The binder covers a largely helical surface of the bacterial tRNA threonylcarbamoyladenosine biosynthesis protein TsaE, where exposed nonpolar side chains lie among glutamates, a lysine and an arginine. It is an 89-residue minibinder that meets this patch with helices 3 and 4.

Target sequence: MSIIRAWKKVLVSDLGNIAIEMKEVIQPPSVIILDGPVGAGKTTFAKIFLDKKQSNSPTYSIINEVDNLLHADLYRIEKKEELLFLEIPMYLEEKDYFLIEWGMPYLHELQRIIGDEFKFYQLNIEINENQSRNFILKKL

Starting binder sequence: SPDREKLLRLVREFREYFLKKQGPFMTEDHKERLEKILERIKKNLTLKQFEGFARLIDFFADVSDDAEAIVSYMEEMVSKFEEKNRARQ

All structures and changes in binding described here are computed predictions, not laboratory measurements. Each mutant carries substitutions in the binder and is compared with the best design so far, the incumbent, from which it is made.

## Mutant 1

With phenylalanine 59 to leucine in helix 3 and tyrosine 73 to tryptophan in helix 4, the modelled interface deteriorates. In the incumbent, Phe59 rests against target Lys80, Leu84, Glu109, Arg112 and Ile113, while Tyr73 hydrogen-bonds to the target backbone at Leu84. Leucine may underfill the broad Phe59 site, but the mutant cannot be placed reliably and neither substitution is isolated.

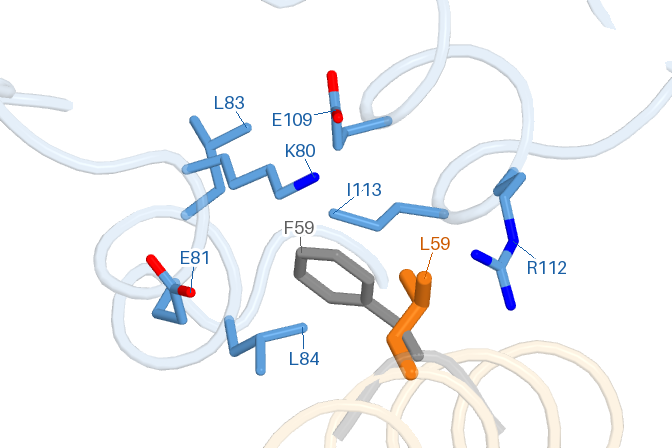
Phenylalanine 59 (gray) to leucine (orange), with target Leu84, Arg112 and Ile113 in blue. These views use one predicted model apiece and draw its polar contacts as dashes; only those that persist from model to model count as bonds in the text.

## Mutant 2

Arginine 55 to tryptophan and valine 63 to lysine, both in helix 3, make the modelled interface deteriorate sharply. Arg55 hydrogen-bonds to the backbone of target Ile113 and Ile114, and Val63 touches target Glu81. Tryptophan probably cannot reproduce those bonds, although no dependable binding geometry emerges and the lysine may also contribute.

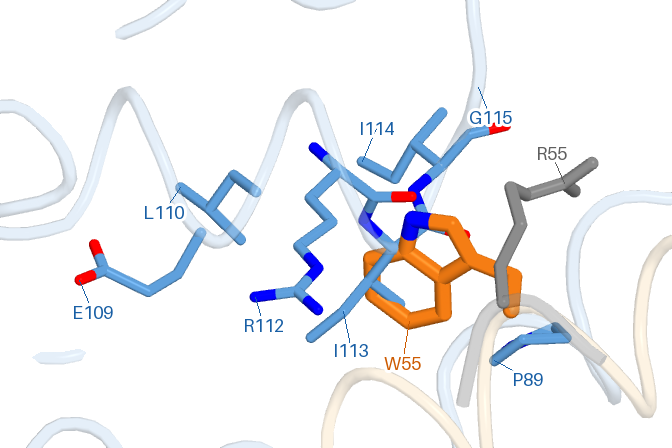
Arginine 55 to tryptophan, overlaid on the incumbent's pose, near target Ile113, Ile114 and Gly115.

## Mutant 3

Tyrosine 73 to phenylalanine improves the modelled interface and is carried forward. Losing the hydroxyl removes the hydrogen bond to target Leu84, and the ring now lies against target Phe85. Aromatic packing appears to be worth more here than the polar bond. Binder Gln49 also gains a hydrogen bond to target Glu93.

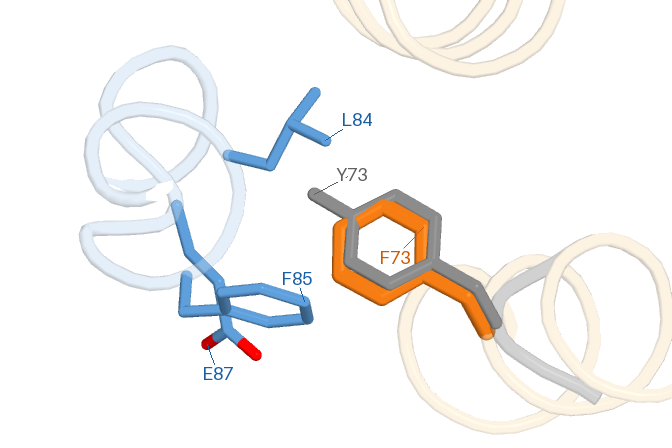
Tyrosine 73 to phenylalanine, beside target Leu84, Phe85 and Glu87.

## Mutant 4

When phenylalanine 59 to tyrosine accompanies valine 63 to tyrosine, the modelled interface deteriorates. Tyr59 keeps most of the old ring's contacts and hydrogen-bonds to the backbone of target Lys80, and Tyr63 still meets target Glu81. Binder Arg55, however, stops packing against target Ile113, suggesting that the added bulk disturbs how helix 3 sits.

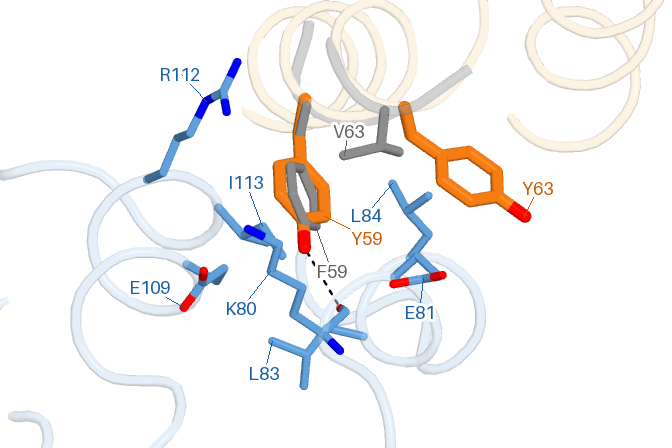
Phenylalanine 59 and valine 63 to tyrosines, near target Lys80, Glu81 and Ile113.

## Mutant 5

Valine 63 to leucine, made alone, causes the modelled interface to deteriorate. Leucine touches target Glu81 as valine does, but binder Phe59 loses target Lys80, and binder Gln49 loses target Glu93, which binder Lys48 now touches. The longer side chain may shift the binder without finding a new partner of its own.

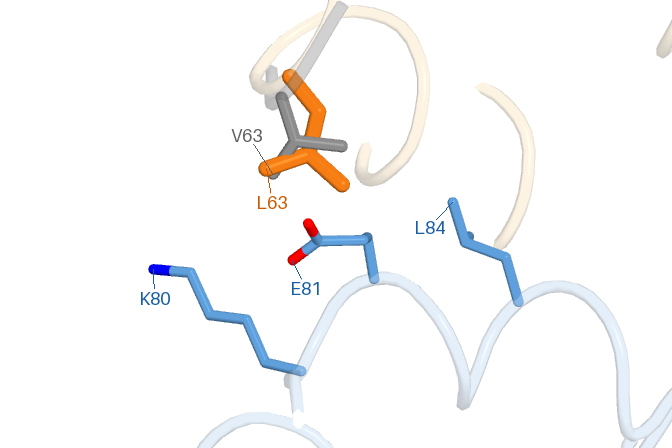
Valine 63 to leucine, with target Lys80, Glu81 and Leu84.

## Mutant 6

After phenylalanine 60 to tyrosine in helix 3, the modelled interface improves, giving a new incumbent. The ring stays on target Leu84 and now also reaches target Phe85. No hydrogen bond to the target appears, so wider coverage of this nonpolar pair is the likelier explanation.

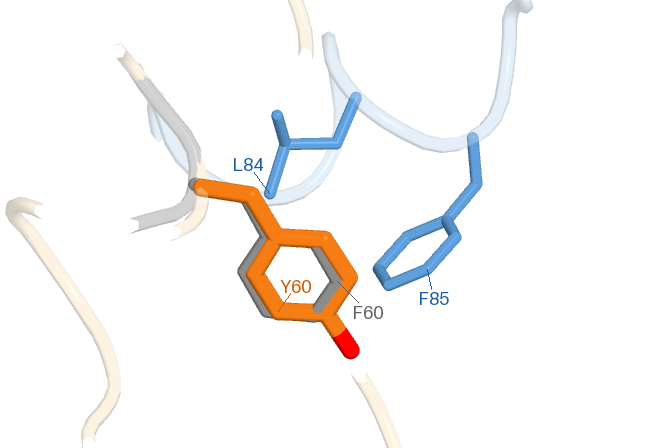
Phenylalanine 60 to tyrosine, beside target Leu84 and Phe85.

## Mutant 7

This mutant combines arginine 55 to methionine with phenylalanine 81 to valine in helix 4, and the modelled interface deteriorates greatly. Methionine cannot donate arginine's hydrogen bonds to the target backbone, and valine is probably too short to replace a ring spanning target Pro89 and Met90. Both explanations are inferences, since the mutant's placement is uncertain.

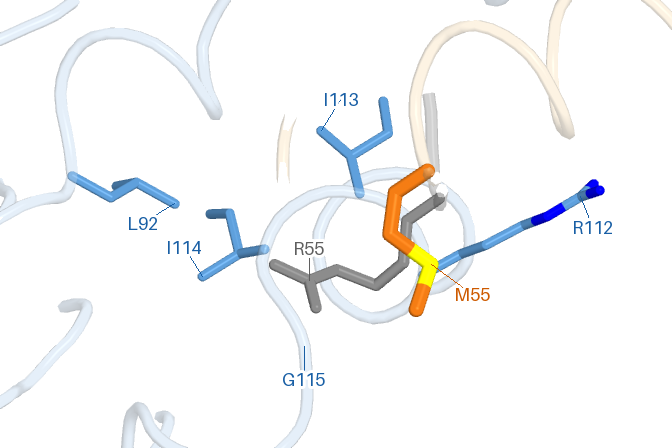
Arginine 55 to methionine, near target Ile113, Ile114 and Gly115.

## Mutant 8

Tyrosine 17 to arginine and phenylalanine 25 to tyrosine, both in helix 1, improve the modelled interface, and both are retained. Neither position contacts the target consistently, before or after. Target Arg112 even loses its salt bridge to binder Asp58 and its packing with binder Asp62, so the contacts do not explain the gain.

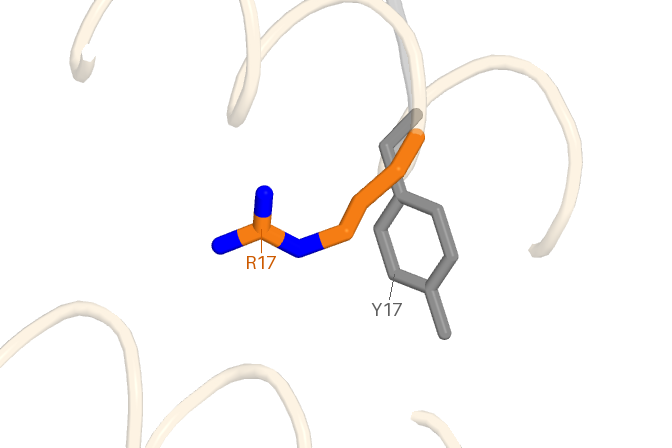
Tyrosine 17 to arginine, with no target residue close enough to draw.

## Mutant 9

Arginine 88 to lysine, near the end of helix 4, leaves the modelled interface essentially unchanged, and the incumbent stands. Either side chain forms a salt bridge with target Glu93, which seems to accept both forms of positive charge.

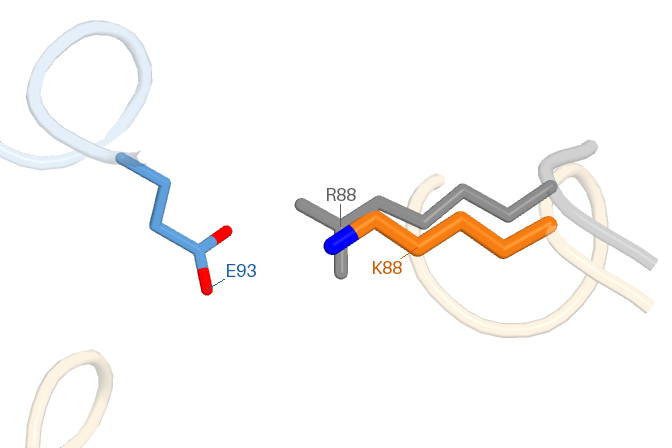
Arginine 88 to lysine, with target Glu93.

## Mutant 10

On reverting phenylalanine 73 to tyrosine, the modelled interface deteriorates. The backbone hydrogen bond to target Leu84 returns, but packing against target Phe85 and Glu87 disappears, and binder Tyr60 also parts from Phe85. As mutant 3 suggests, satisfying the hydroxyl may draw the ring out of its better position.

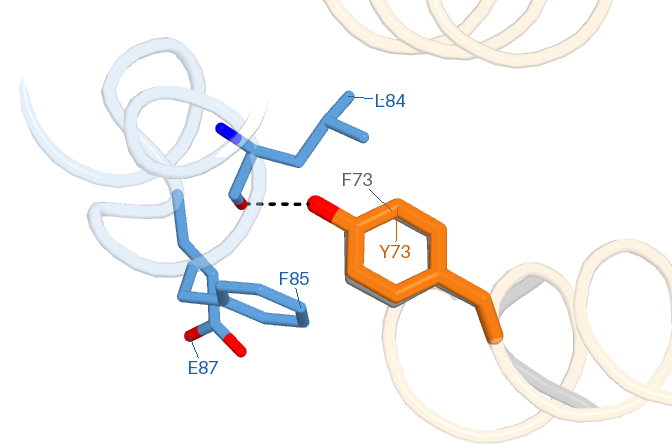
Phenylalanine 73 to tyrosine, beside target Leu84, Phe85 and Glu87.

## Mutant 11

Tyrosine 60 to leucine makes the modelled interface deteriorate markedly. Leucine keeps target Leu84 but misses Phe85, and binder Arg55, Asp58 and Phe59 each lose a contact. An aromatic ring here may help seat the whole of helix 3.

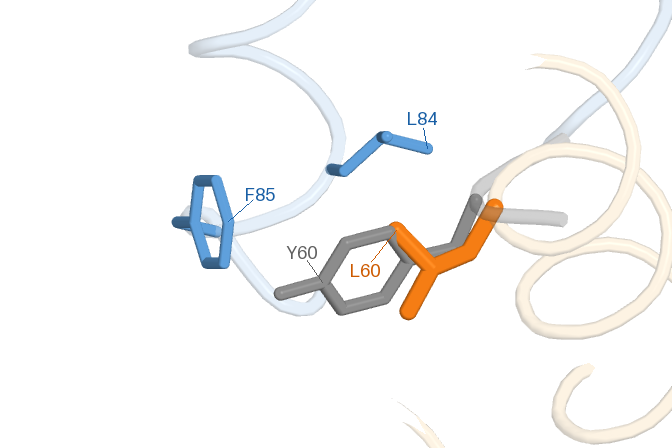
Tyrosine 60 to leucine, with target Leu84 and Phe85.

## Mutant 12

With leucine 56 to threonine and aspartate 62 to methionine in helix 3, the modelled interface deteriorates severely. Leu56 nestles among target Leu84, Pro89 and Ile113, which the smaller, polar threonine only grazes. Met62 touches target Arg112 but cannot form aspartate's salt bridge to it. Either loss could account for the result.

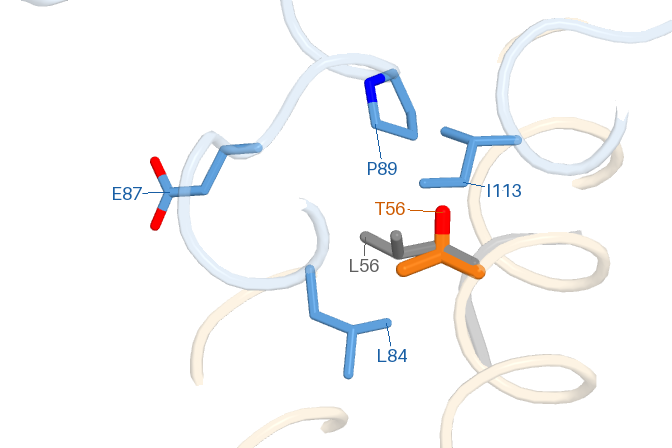
Leucine 56 to threonine, among target Leu84, Pro89 and Ile113.

## Mutant 13

Arginine 55 to glutamate is paired with lysine 84 to phenylalanine in helix 4, and the modelled interface deteriorates steeply. No reliable complex is predicted. Both original side chains hydrogen-bond to the target backbone, Arg55 at Ile113 and Ile114 and Lys84 at Met90. Neither replacement can donate such bonds, and glutamate would probably be unwelcome beside carbonyl oxygens.

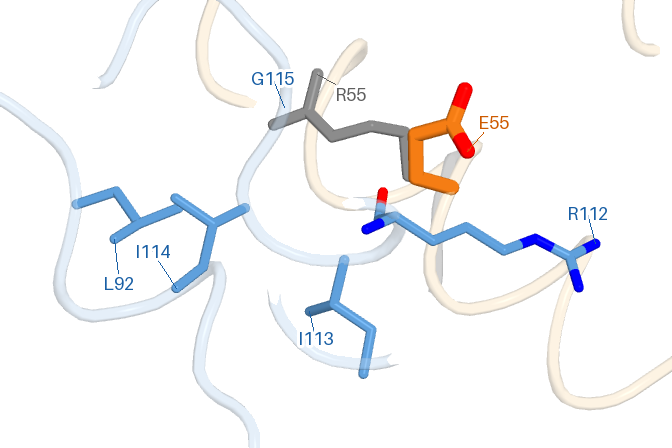
Arginine 55 to glutamate, near target Ile113, Ile114 and Gly115.

## Mutant 14

Valine 63 to leucine, together with aspartate 65 to threonine in the following loop, improves the modelled interface, and both enter the incumbent. Leu63 now reaches target Leu84 as well as Glu81, although binder Phe59 loses target Lys80 and binder Tyr60 loses target Phe85. Position 65 has no persistent target contact in either form. The contrast with mutant 5 could reflect Thr65 or the substitutions retained in between, so leucine alone cannot be credited.

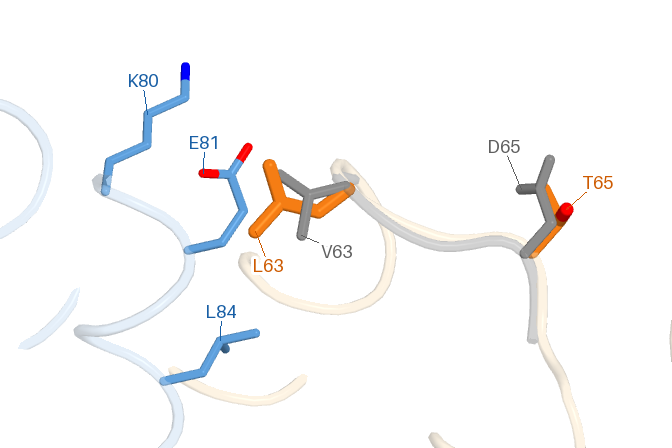
Valine 63 to leucine and aspartate 65 to threonine, with target Lys80, Glu81 and Leu84.

## Mutant 15

Changing phenylalanine 53 to proline makes the modelled interface deteriorate sharply. Proline sits against target Pro89, which phenylalanine only brushes, but binder Gln49 loses target Glu93 and binder Arg55 loses its packing on target Ile113. Lacking a backbone amide hydrogen, proline probably distorts helix 3.

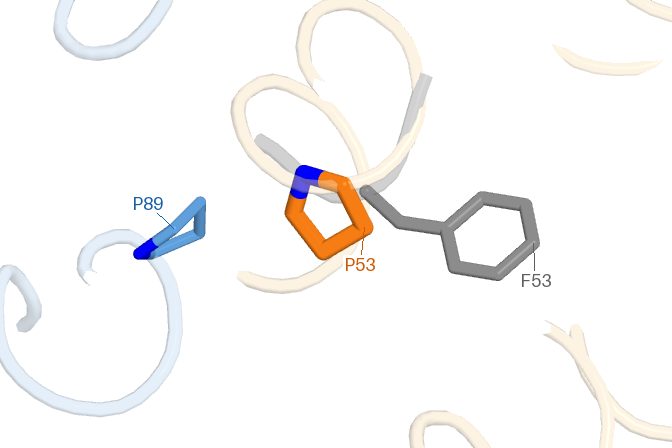
Phenylalanine 53 to proline, beside target Pro89.

## Mutant 16

Following glutamate 51 to serine in helix 3 and phenylalanine 81 to leucine, the modelled interface deteriorates. Neither residue at position 51 engages the target steadily. Leu81 retains target Met90 but not Pro89, and binder Gln49 loses target Glu93. Reduced coverage by leucine is a plausible cause, though an effect of the serine cannot be excluded.

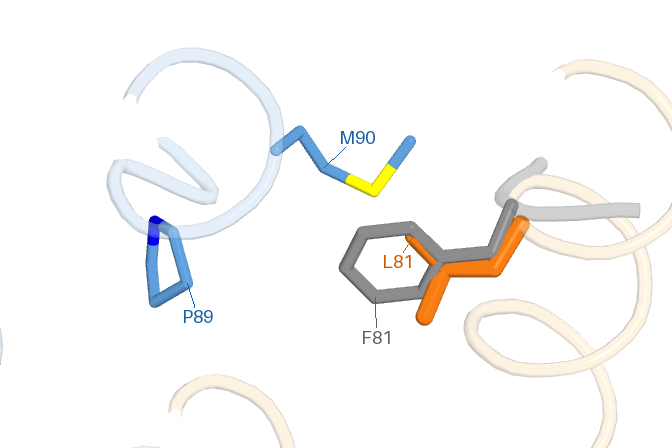
Phenylalanine 81 to leucine, with target Pro89 and Met90.

## Mutant 17

When arginine 55 to methionine joins phenylalanine 81 to methionine, the modelled interface deteriorates greatly. Met55 still lies against target Ile113 and Gly115 but makes no hydrogen bonds, while Met81 keeps target Met90 and loses Pro89. Flexible nonpolar chains seem to replace these two residues poorly, though their separate costs are unknown.

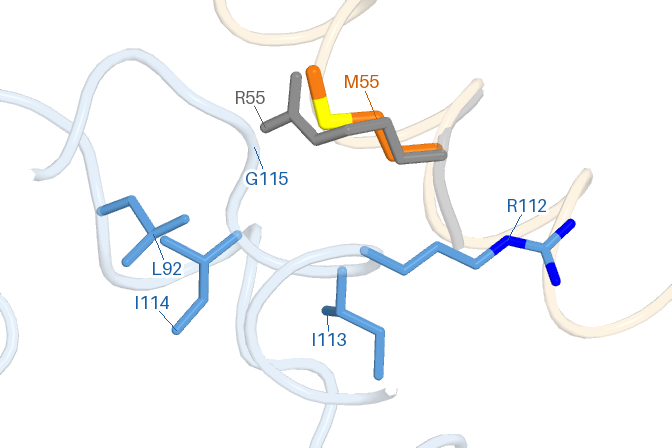
Arginine 55 to methionine, beside target Ile113, Ile114 and Gly115.

## Mutant 18

With glycine 52 to tyrosine in helix 3, the modelled interface deteriorates markedly. Glycine scarcely reaches target Pro89, whereas tyrosine contacts both Pro89 and Leu92. However, packing is lost between binder Arg55 and target Ile114, and between binder Phe73 and target Glu87. The large ring may act as a wedge where the helix needs to approach closely.

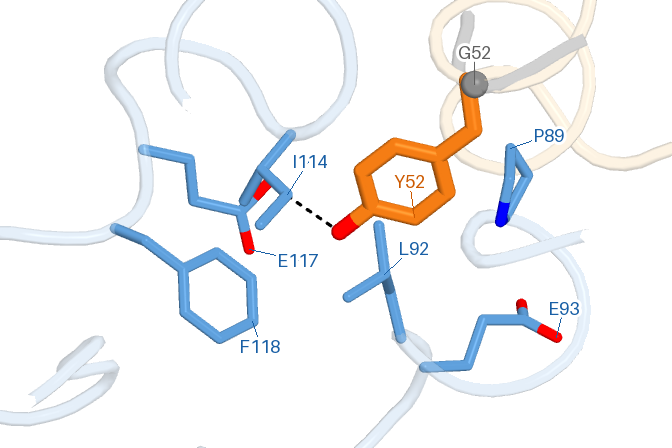
Glycine 52 to tyrosine, near target Pro89, Leu92 and Ile114.

## The final incumbent and the target's preferences

Mutant 14 is the best design overall, with a confidently modelled interface that is much improved over the start. It carries tyrosine 17 to arginine, phenylalanine 25 to tyrosine, phenylalanine 60 to tyrosine, valine 63 to leucine, aspartate 65 to threonine and tyrosine 73 to phenylalanine.

Final binder sequence: SPDREKLLRLVREFRERFLKKQGPYMTEDHKERLEKILERIKKNLTLKQFEGFARLIDFYADLSTDAEAIVSFMEEMVSKFEEKNRARQ

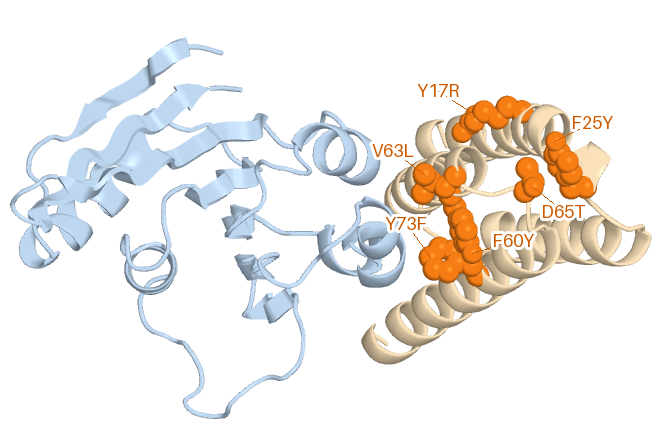
The final complex, with the target pale blue, the binder pale orange and side chains that differ from the start as orange spheres.

The predictions favor a binder that covers target Leu84, Phe85, Pro89, Met90 and Ile113 with well-fitted hydrophobic and aromatic side chains. Single substitutions support phenylalanine over tyrosine at binder position 73, and tyrosine over phenylalanine or leucine at 60. Paired substitutions suggest, less directly, keeping binder Leu56, Phe59 and Phe81. Leucine at 63 is favored only in combination with other changes.

Around this core, the favored designs keep binder Arg55 and Lys84 as hydrogen-bond donors to the target backbone. Every mutant lacking Arg55 fares far worse, although each carries a second substitution. These designs also match charges, with binder Asp62 facing target Arg112 and arginine or lysine at binder position 88 facing target Glu93. The predictions argue against bulk at binder position 52, proline at 53, and smaller or more polar side chains at 56, 59 and 81, even where a substitution adds a contact of its own.